User: The target is DUF1569 domain-containing protein, from Flavobacterium.
Target sequence: MTPSIFNQADNQKMIDRIQQLSSNSSALWGKMTVNQMFKHCAAAIDVALGNKDLKINFVLRFLGSMMRKIVLNAPNFKKNVATAKEFVFTGQYDFDASKQELIEKFQQFAIKGPHAIKDLQHPFWGNMTYDEWDVLMWKHLNHHLTQFGV
Starting binder, a minibinder and the first working design: DFESDFLTGDMIIDIVDDDEELYKAMGFSKKQLKKVKKLFDAHRAVKADPDNKKKQKASLKAYFDLALSLYNDPKIKKKHPDVWDSLN

Structure prediction before any mutation:
Amino acid sequence: MTPSIFNQADNQKMIDRIQQLSSNSSALWGKMTVNQMFKHCAAAIDVALGNKDLKINFVLRFLGSMMRKIVLNAPNFKKNVATAKEFVFTGQYDFDASKQELIEKFQQFAIKGPHAIKDLQHPFWGNMTYDEWDVLMWKHLNHHLTQFGV
Amino acid sequence: DFESDFLTGDMIIDIVDDDEELYKAMGFSKKQLKKVKKLFDAHRAVKADPDNKKKQKASLKAYFDLALSLYNDPKIKKKHPDVWDSLN
Repeated sequence: MTPSIFNQADNQKMIDRIQQLSSNSSALWGKMTVNQMFKHCAAAIDVALGNKDLKINFVLRFLGSMMRKIVLNAPNFKKNVATAKEFVFTGQYDFDASKQELIEKFQQFAIKGPHAIKDLQHPFWGNMTYDEWDVLMWKHLNHHLTQFGV
Repeated sequence: DFESDFLTGDMIIDIVDDDEELYKAMGFSKKQLKKVKKLFDAHRAVKADPDNKKKQKASLKAYFDLALSLYNDPKIKKKHPDVWDSLN
């Protein structure tokens, strides 16, 4: 069965994985701390929830929309992917606060269902269906949880 | 601005696979496939020397060159009309 961020049980399984992490958890690859990873994932979810507005050059959006077809069909994201500046978090963050922020935002997908997606237009990948948003948000969080061994 | 554009383009290319067969399957011409190779070569050069502004500029130029070639190609538009639709 294909998992869904909008399904209560599937959503909870991802939250359970988040809950396995401690302030001392370390990445299997890359430079992020666990707190920075929480902030990064929450910022990505904020795009879907309409809480983050990104202004992207038209030429960048065009090639991004072409590349969406490759990204969504790949089984996994690559390791050590570069990050746009709006999603880079290099500061010091509180473990409990950043974890709770991520959990609360990710839960919105299950609480509200597909209507949690405020605008189907992704700033990088162009207009996506609810199913494509589902796959993208699942893959992204799964990638970073796997990065931290959970 | 340049820094923001570079970082966004860098992220997009970093995520995607460089396997030529994927781009052939999307209908890219031989000239466009060469632009794909040039883009991924420029991308790898940036990863090897991340603070090098000349390489950053070359990478963003290669990104724009490919994008504009595809955007202006009626065969690409015919095969991928959803991409143009998704920009509106």
The structures and binding effects discussed here all come from computation, so experiments might show something different. Tell me whether the mutant with D17E, L70R, Y71R and S86G gains or loses predicted affinity for the target.

Expert: In the binder, loop residue D17 sits near the target's I70 and K78. On helix 4, L70 lies against F62, and Y71 against F58 and F62. S86, on the last helix, hydrogen-bonds to S65, Q121 and N127. The mutant is predicted to lose affinity, by a large margin, so the working design stands. The model finds no reliable placement for it. Two arginines probably bring charge to a greasy, aromatic patch, though the four swaps can't be separated.

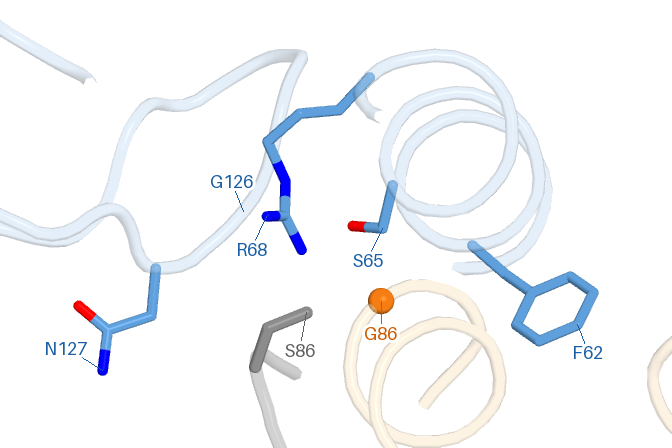
S86G laid onto the earlier design's pose, with the old side chain gray, the new one orange and the target's F62, S65, R68, G126 and N127 blue. The close-ups each come from a single predicted structure, whose polar contacts are dashed; the text follows the consensus of the predictions, so the two can differ.

User: Does combining H80Y and V83Q bring about stronger predicted binding than the working design?

Expert: H80, in a loop, touches the target's M66 and K69. V83, on helix 6, rests on F62, S65 and M66. No, predicted binding weakens greatly, and the swaps are dropped. Again the model gives no trustworthy pose, so there are no new contacts to read. One plausible cause is glutamine's polarity beside F62 and M66, where valine is at home.

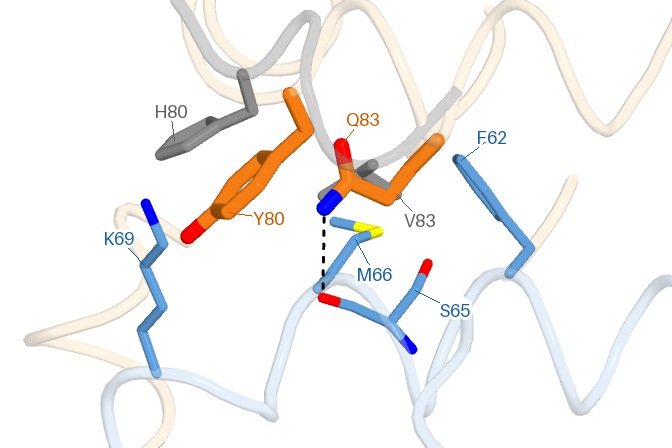
V83Q and H80Y beside the target's F62, S65, M66 and K69.

User: What is the expected binding outcome of I13F, I15M, F64L and L68K together?

Expert: On helix 1, I13 only brushes the target's M67, while I15 nestles among V71, V81 and W125. On helix 4, F64 covers V59 and L60, and L68 grazes V59. Probably diminished binding, so the working design is unchanged. F13 now reaches L63 and M67, and M15 trades V71 for F77. But L64 merely grazes V59, K68 touches nothing steadily, and T8, I12 and V16 each lose a contact. The overall loss of hydrophobic contact may be to blame, with no single swap identifiable.

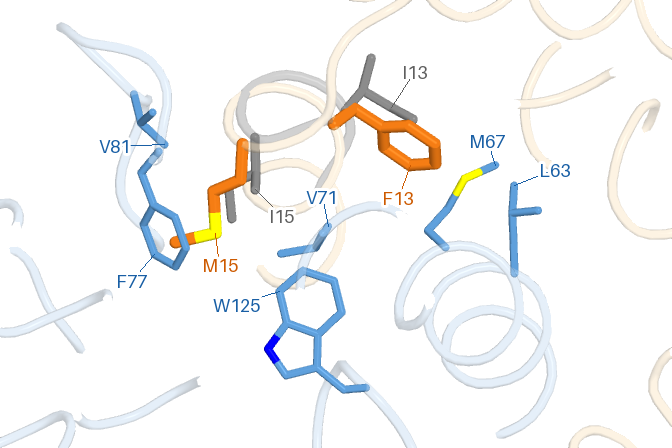
I15M and I13F near the target's L63, M67, V71, F77, V81 and W125.

User: Tell me whether the D17E and K47A mutant gains or loses predicted affinity.

Expert: D17 still has only light contact with I70 and K78, and the side chain of K47, on helix 3, hydrogen-bonds to the backbone of the target's N80. The mutant is predicted to lose affinity, and neither swap is kept. E17 has no steady contact. A47 touches N80 but has no side chain able to hydrogen-bond, which may contribute. The whole pose also shifts, costing D5, L7 and T8 contacts with L60, K85 and I56, so the cause stays blurred.

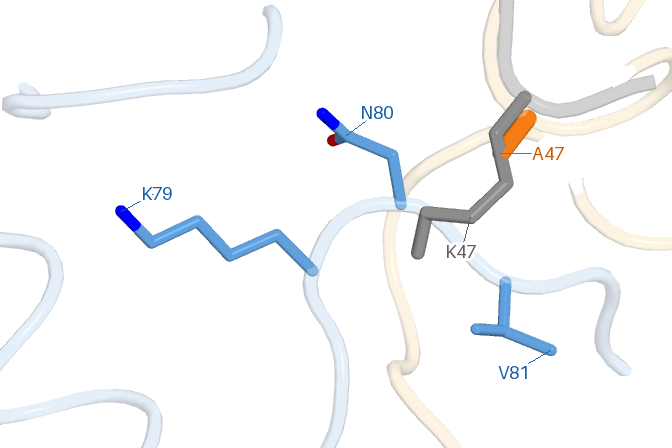
K47A near the target's K79, N80 and V81, with the old binder laid onto the new pose.

User: Does pairing I15L with L22Q bring about stronger predicted binding?

Expert: I15 lies against the target's V71, V81 and W125, and L22, on helix 2, against I70. Yes, stronger binding is predicted, and both swaps join the working design. L15 keeps all three neighbors and adds F77, while Q22 still touches I70. Leucine's shape may suit this hydrophobic pocket better, although the pair was not split and a few contacts elsewhere on helix 1 are lost.

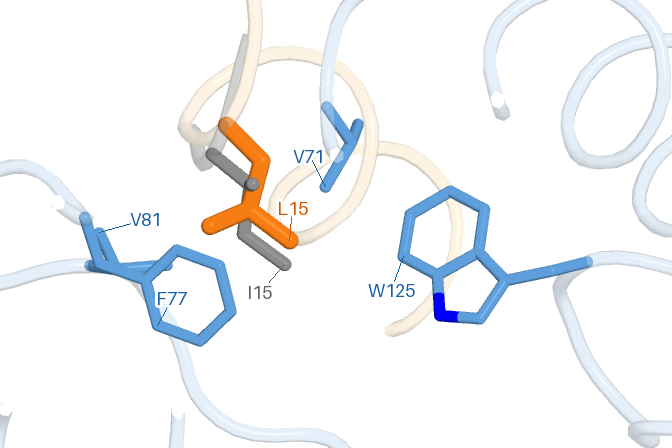
I15L among the target's V71, F77, V81 and W125.

User: What is the expected binding outcome of E3V, D10G, M11I and V83I?

Expert: All but V83 are on helix 1. E3 comes close to the target's K85, D10 touches A82, M11 covers A82 and F124, and V83 meets F62, S65 and M66. Probably much diminished binding, so the working design carries on without them. Yet I11 gains T83 and A84, and I83 keeps its neighbors. V3 loses touch with the target and G10 has less contact. Removing E3's negative charge near K85 could hurt, but the contacts don't explain so large a drop.

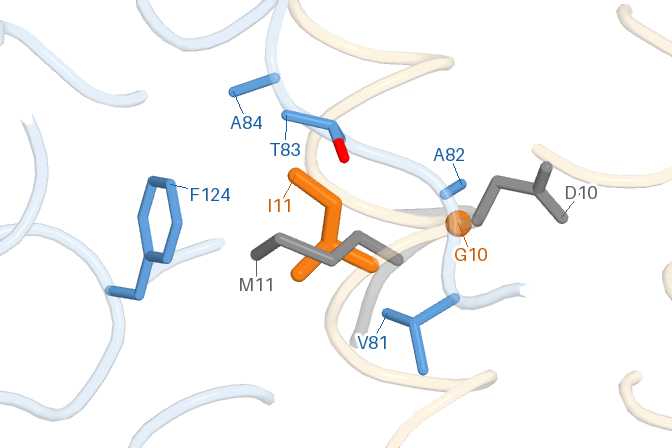
M11I and D10G beside the target's V81, A82, T83, A84 and F124.

User: Tell me whether D10M, I12R and F64M together raise or lower predicted affinity.

Expert: D10 touches the target's A82, I12 sits on G64, M67 and W125, and F64 covers V59 and L60. Affinity is predicted to fall sharply, and the mutant is set aside. No dependable pose emerges. The likeliest suspect is I12R, which would put a positive charge in a largely hydrophobic spot, but the swaps were made together.

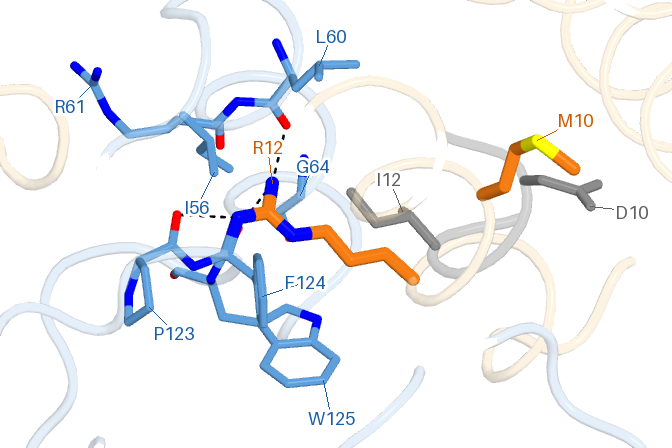
I12R and D10M near the target's I56, L60, R61, G64, P123, F124 and W125.

User: Does the G9Q, F28M and L87V mutant show stronger predicted binding than the working design?

Expert: G9 has slight contact with the target's L60. F28, in a loop, lies on M66, and L87, near the binder's end, on F58, R61 and F62. Yes, predicted binding improves, and all three swaps are adopted. Q9 changes little and M28 loses its contact. V87 keeps its three neighbors while its backbone gains a hydrogen bond to R61, and the side chain of S86 now bonds to N127's backbone. Those added bonds may help, though no swap was tested alone.

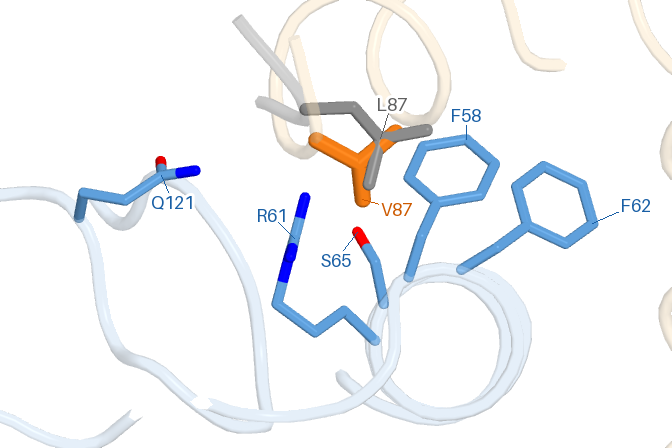
L87V beside the target's F58, R61, F62, S65 and Q121.

User: What is the expected binding outcome of L15M with F64V?

Expert: L15 fills the pocket of V71, F77, V81 and W125, and F64 covers the target's V59 and L60. Probably weaker binding, so L15 and F64 stay. M15 touches the same four residues, but V64 reaches only V59. Valine's smaller side chain may leave L60 less covered; the contacts show no fault in M15.

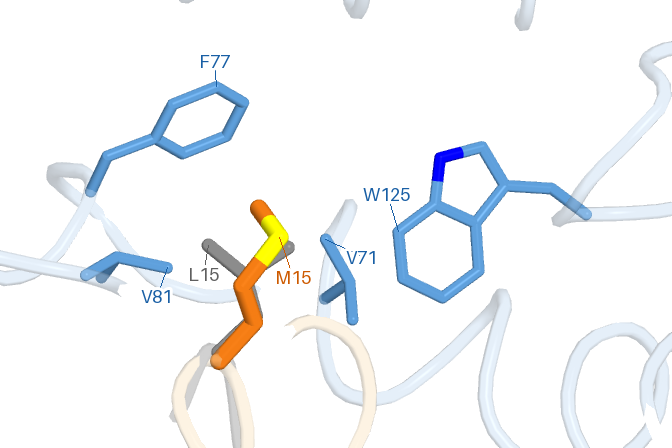
L15M among the target's V71, F77, V81 and W125.

User: Tell me whether L7Y plus D10M gains or loses predicted affinity.

Expert: Both are on helix 1, where L7 touches the target's K85 and D10 touches A82. The mutant is predicted to gain affinity, and it becomes the working design. The contacts don't explain why: Y7 only skims T83, M10 only skims A82, and D17 loses a salt bridge with K78.

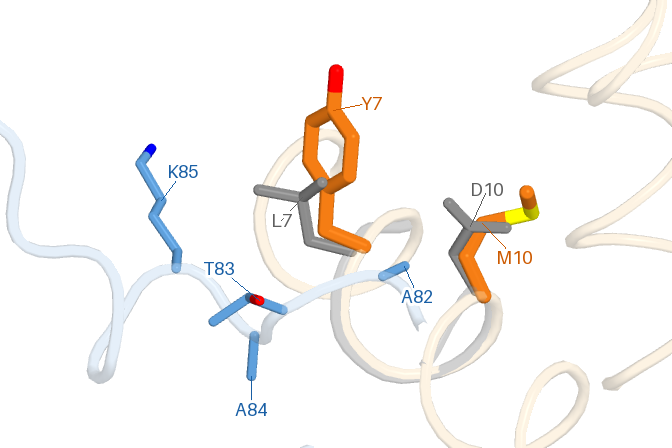
L7Y and D10M near the target's A82, T83, A84 and K85.

User: Does putting in two prolines, A67P and H80P, strengthen predicted binding?

Expert: A67, within helix 4, touches the target's L63, and H80 touches M66. No, binding is predicted to weaken greatly, and the prolines are rejected. Both actually touch more of the target: P67 meets V59, F62 and L63, and P80 meets F62 and M66. But Y71 loses F58, and V83 loses S65 and M66. Proline tends to disrupt helices, which may be the trouble at 67.

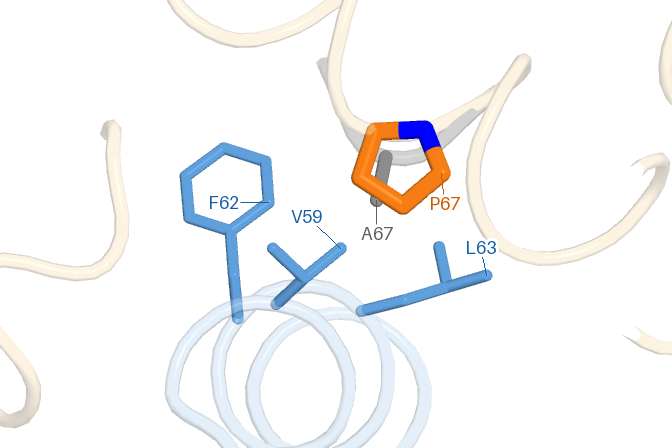
A67P beside the target's V59, F62 and L63.

User: What is the expected binding outcome of L15M with V87L?

Expert: L15 holds its four-residue pocket. V87 touches the target's F58, R61 and F62, with a backbone hydrogen bond to R61. Probably much diminished binding, so both residues remain as they were. M15 and L87 touch the same residues as before, but the bond to R61 goes, as do those from S4 to E86 and from S86 to N127. Losing these hydrogen bonds may matter more than the unchanged hydrophobic contacts.

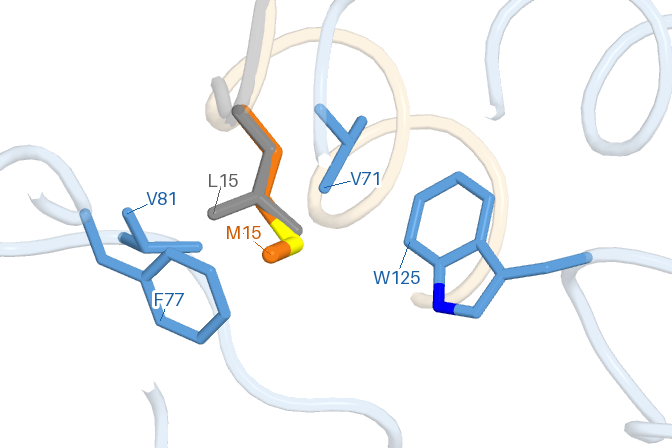
L15M with the target's V71, F77, V81 and W125.

User: Tell me how L15Q and S86K together affect predicted affinity.

Expert: L15 is in the same pocket. S86 touches G126 and hydrogen-bonds to Q121 through its backbone and to N127's backbone through its side chain. A large loss of affinity is predicted, and the working design is kept. Q15 bonds to K78's backbone but gives up W125, while K86 just grazes Q121. The long lysine probably can't replace small serine's bonds, though Q15 may share the blame.

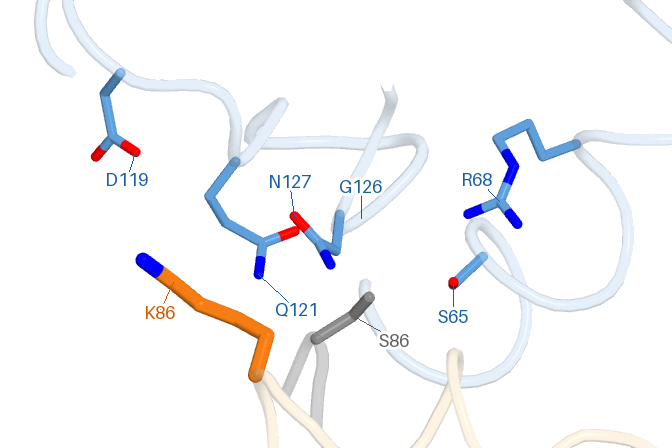
S86K near the target's S65, R68, D119, Q121, G126 and N127.

User: Does I12L with L66R give stronger predicted binding?

Expert: I12 touches the target's G64, M67 and W125, and L66, on helix 4, touches L63. No, binding is predicted to be far weaker, and neither swap is retained. L12 exchanges M67 for L60, and R66 has no steady contact. V16 and Y63 each lose a hydrogen bond too. A charged arginine is probably a poor replacement for leucine beside L63, but I12L was not tested separately.

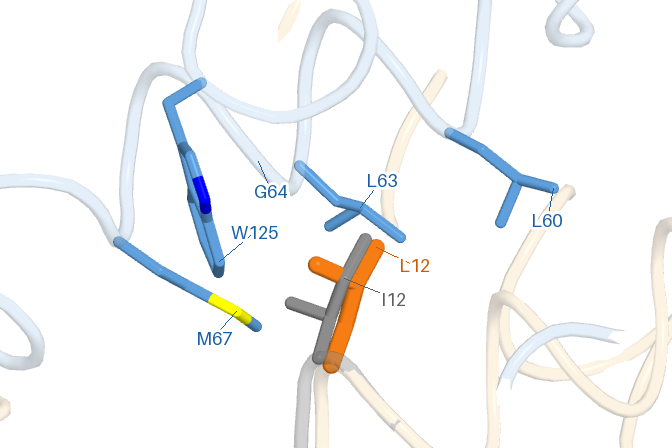
I12L among the target's L60, L63, G64, M67 and W125.

User: What is the expected binding outcome of D5K and M26F?

Expert: D5 touches the target's L60, and M26, on helix 2, touches M66. Probably much weaker binding, so the working design goes forward unaltered. On paper the contacts grow: K5 adds N57, and F26 adds K69 and I70. Only V83's contact with S65 disappears. The contacts don't account for the predicted drop.

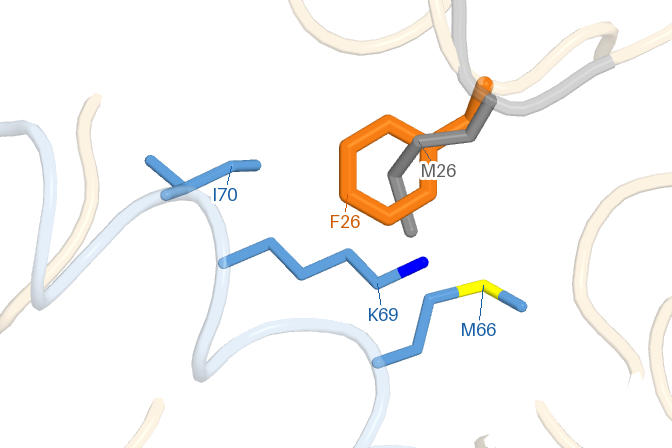
M26F beside the target's M66, K69 and I70.

User: Tell me whether M28F, F64M, A67G and D82Y together gain or lose predicted affinity.

Expert: M28 touches nothing steadily. F64 covers the target's V59 and L60, A67 touches L63, and D82 forms a salt bridge with R68. The mutant is predicted to gain affinity, and all four swaps enter the working design. F28 lies on M66 again, M64 keeps only V59, G67 makes light contacts, and Y82 makes none. D17 regains its salt bridge with K78. That attraction of opposite charges may help offset the one lost at R68, but no swap can claim the gain.

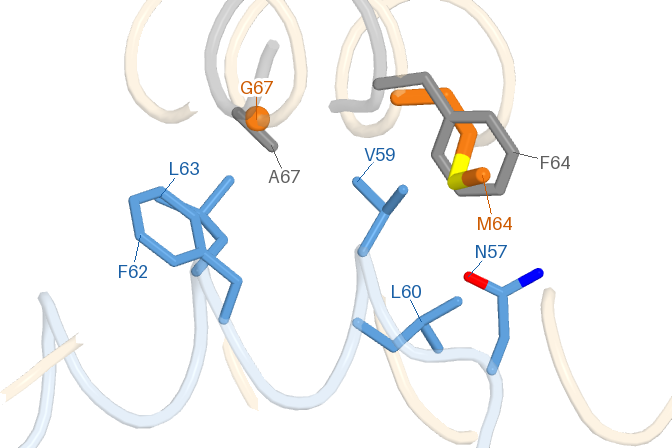
F64M and A67G near the target's N57, V59, L60, F62 and L63.

User: Does I12V with K47R bring about stronger predicted binding than the working design?

Expert: I12 touches G64, M67 and W125, while K47 now only grazes the target's N80. Neither better nor worse: predicted binding is about the same, so the working design isn't replaced. V12 loses G64, R47 hydrogen-bonds to N80's backbone, and M64 picks up L60. Small gains and losses may cancel.

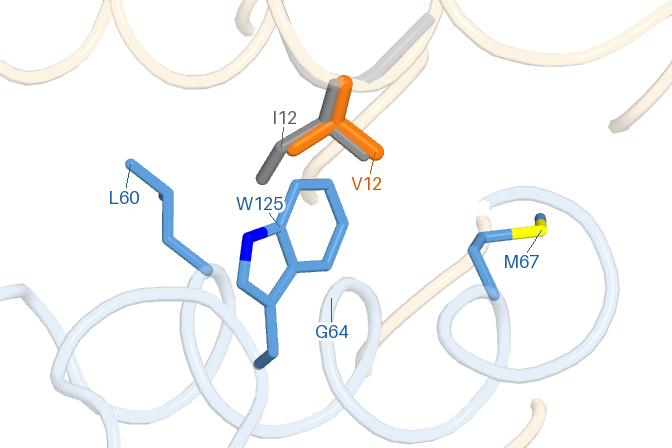
I12V beside the target's L60, G64, M67 and W125.

User: Which design ends up best by prediction, and what does this target want from a binder?

Expert: The best is the mutant that brought in M28F, F64M, A67G and D82Y, predicted to bind far better than the starting design.
Final binder sequence: DFESDFYTQMMIIDLVDDDEEQYKAMGFSKKQLKKVKKLFDAHRAVKADPDNKKKQKASLKAYMDLGLSLYNDPKIKKKHPYVWDSVN

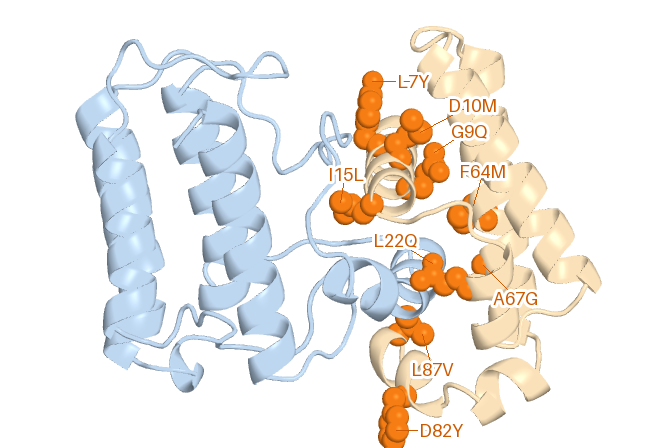
The whole final complex, target pale blue and binder pale orange, with side chains that differ from the start as orange spheres.

The predictions favor a hydrophobic interface with polar contacts at its edges. On helix 1, position 15 wants leucine for the pocket of V71, F77, V81 and W125; methionine appears only in losing mutants, always with other swaps. Position 12 wants a medium-sized hydrophobic residue: isoleucine serves, and valine appears tolerated.

On helix 4, L66, L70 and Y71 cover L63, F62 and F58, and arginine at any of them appears only in heavily losing groups. Position 64 accepts methionine in the final design. V83 and V87 suit the surface around F62, and small S86 offers hydrogen bonds that glycine or lysine there would largely forfeit.

At the edges, negative charges suit the target's lysines: D1 and E3 pair with K85, and D17 with K78. What to avoid, as far as grouped swaps can show, is charge among the hydrophobic contacts, proline within helix 4, and the assumption that more contacts must mean a better predicted binder.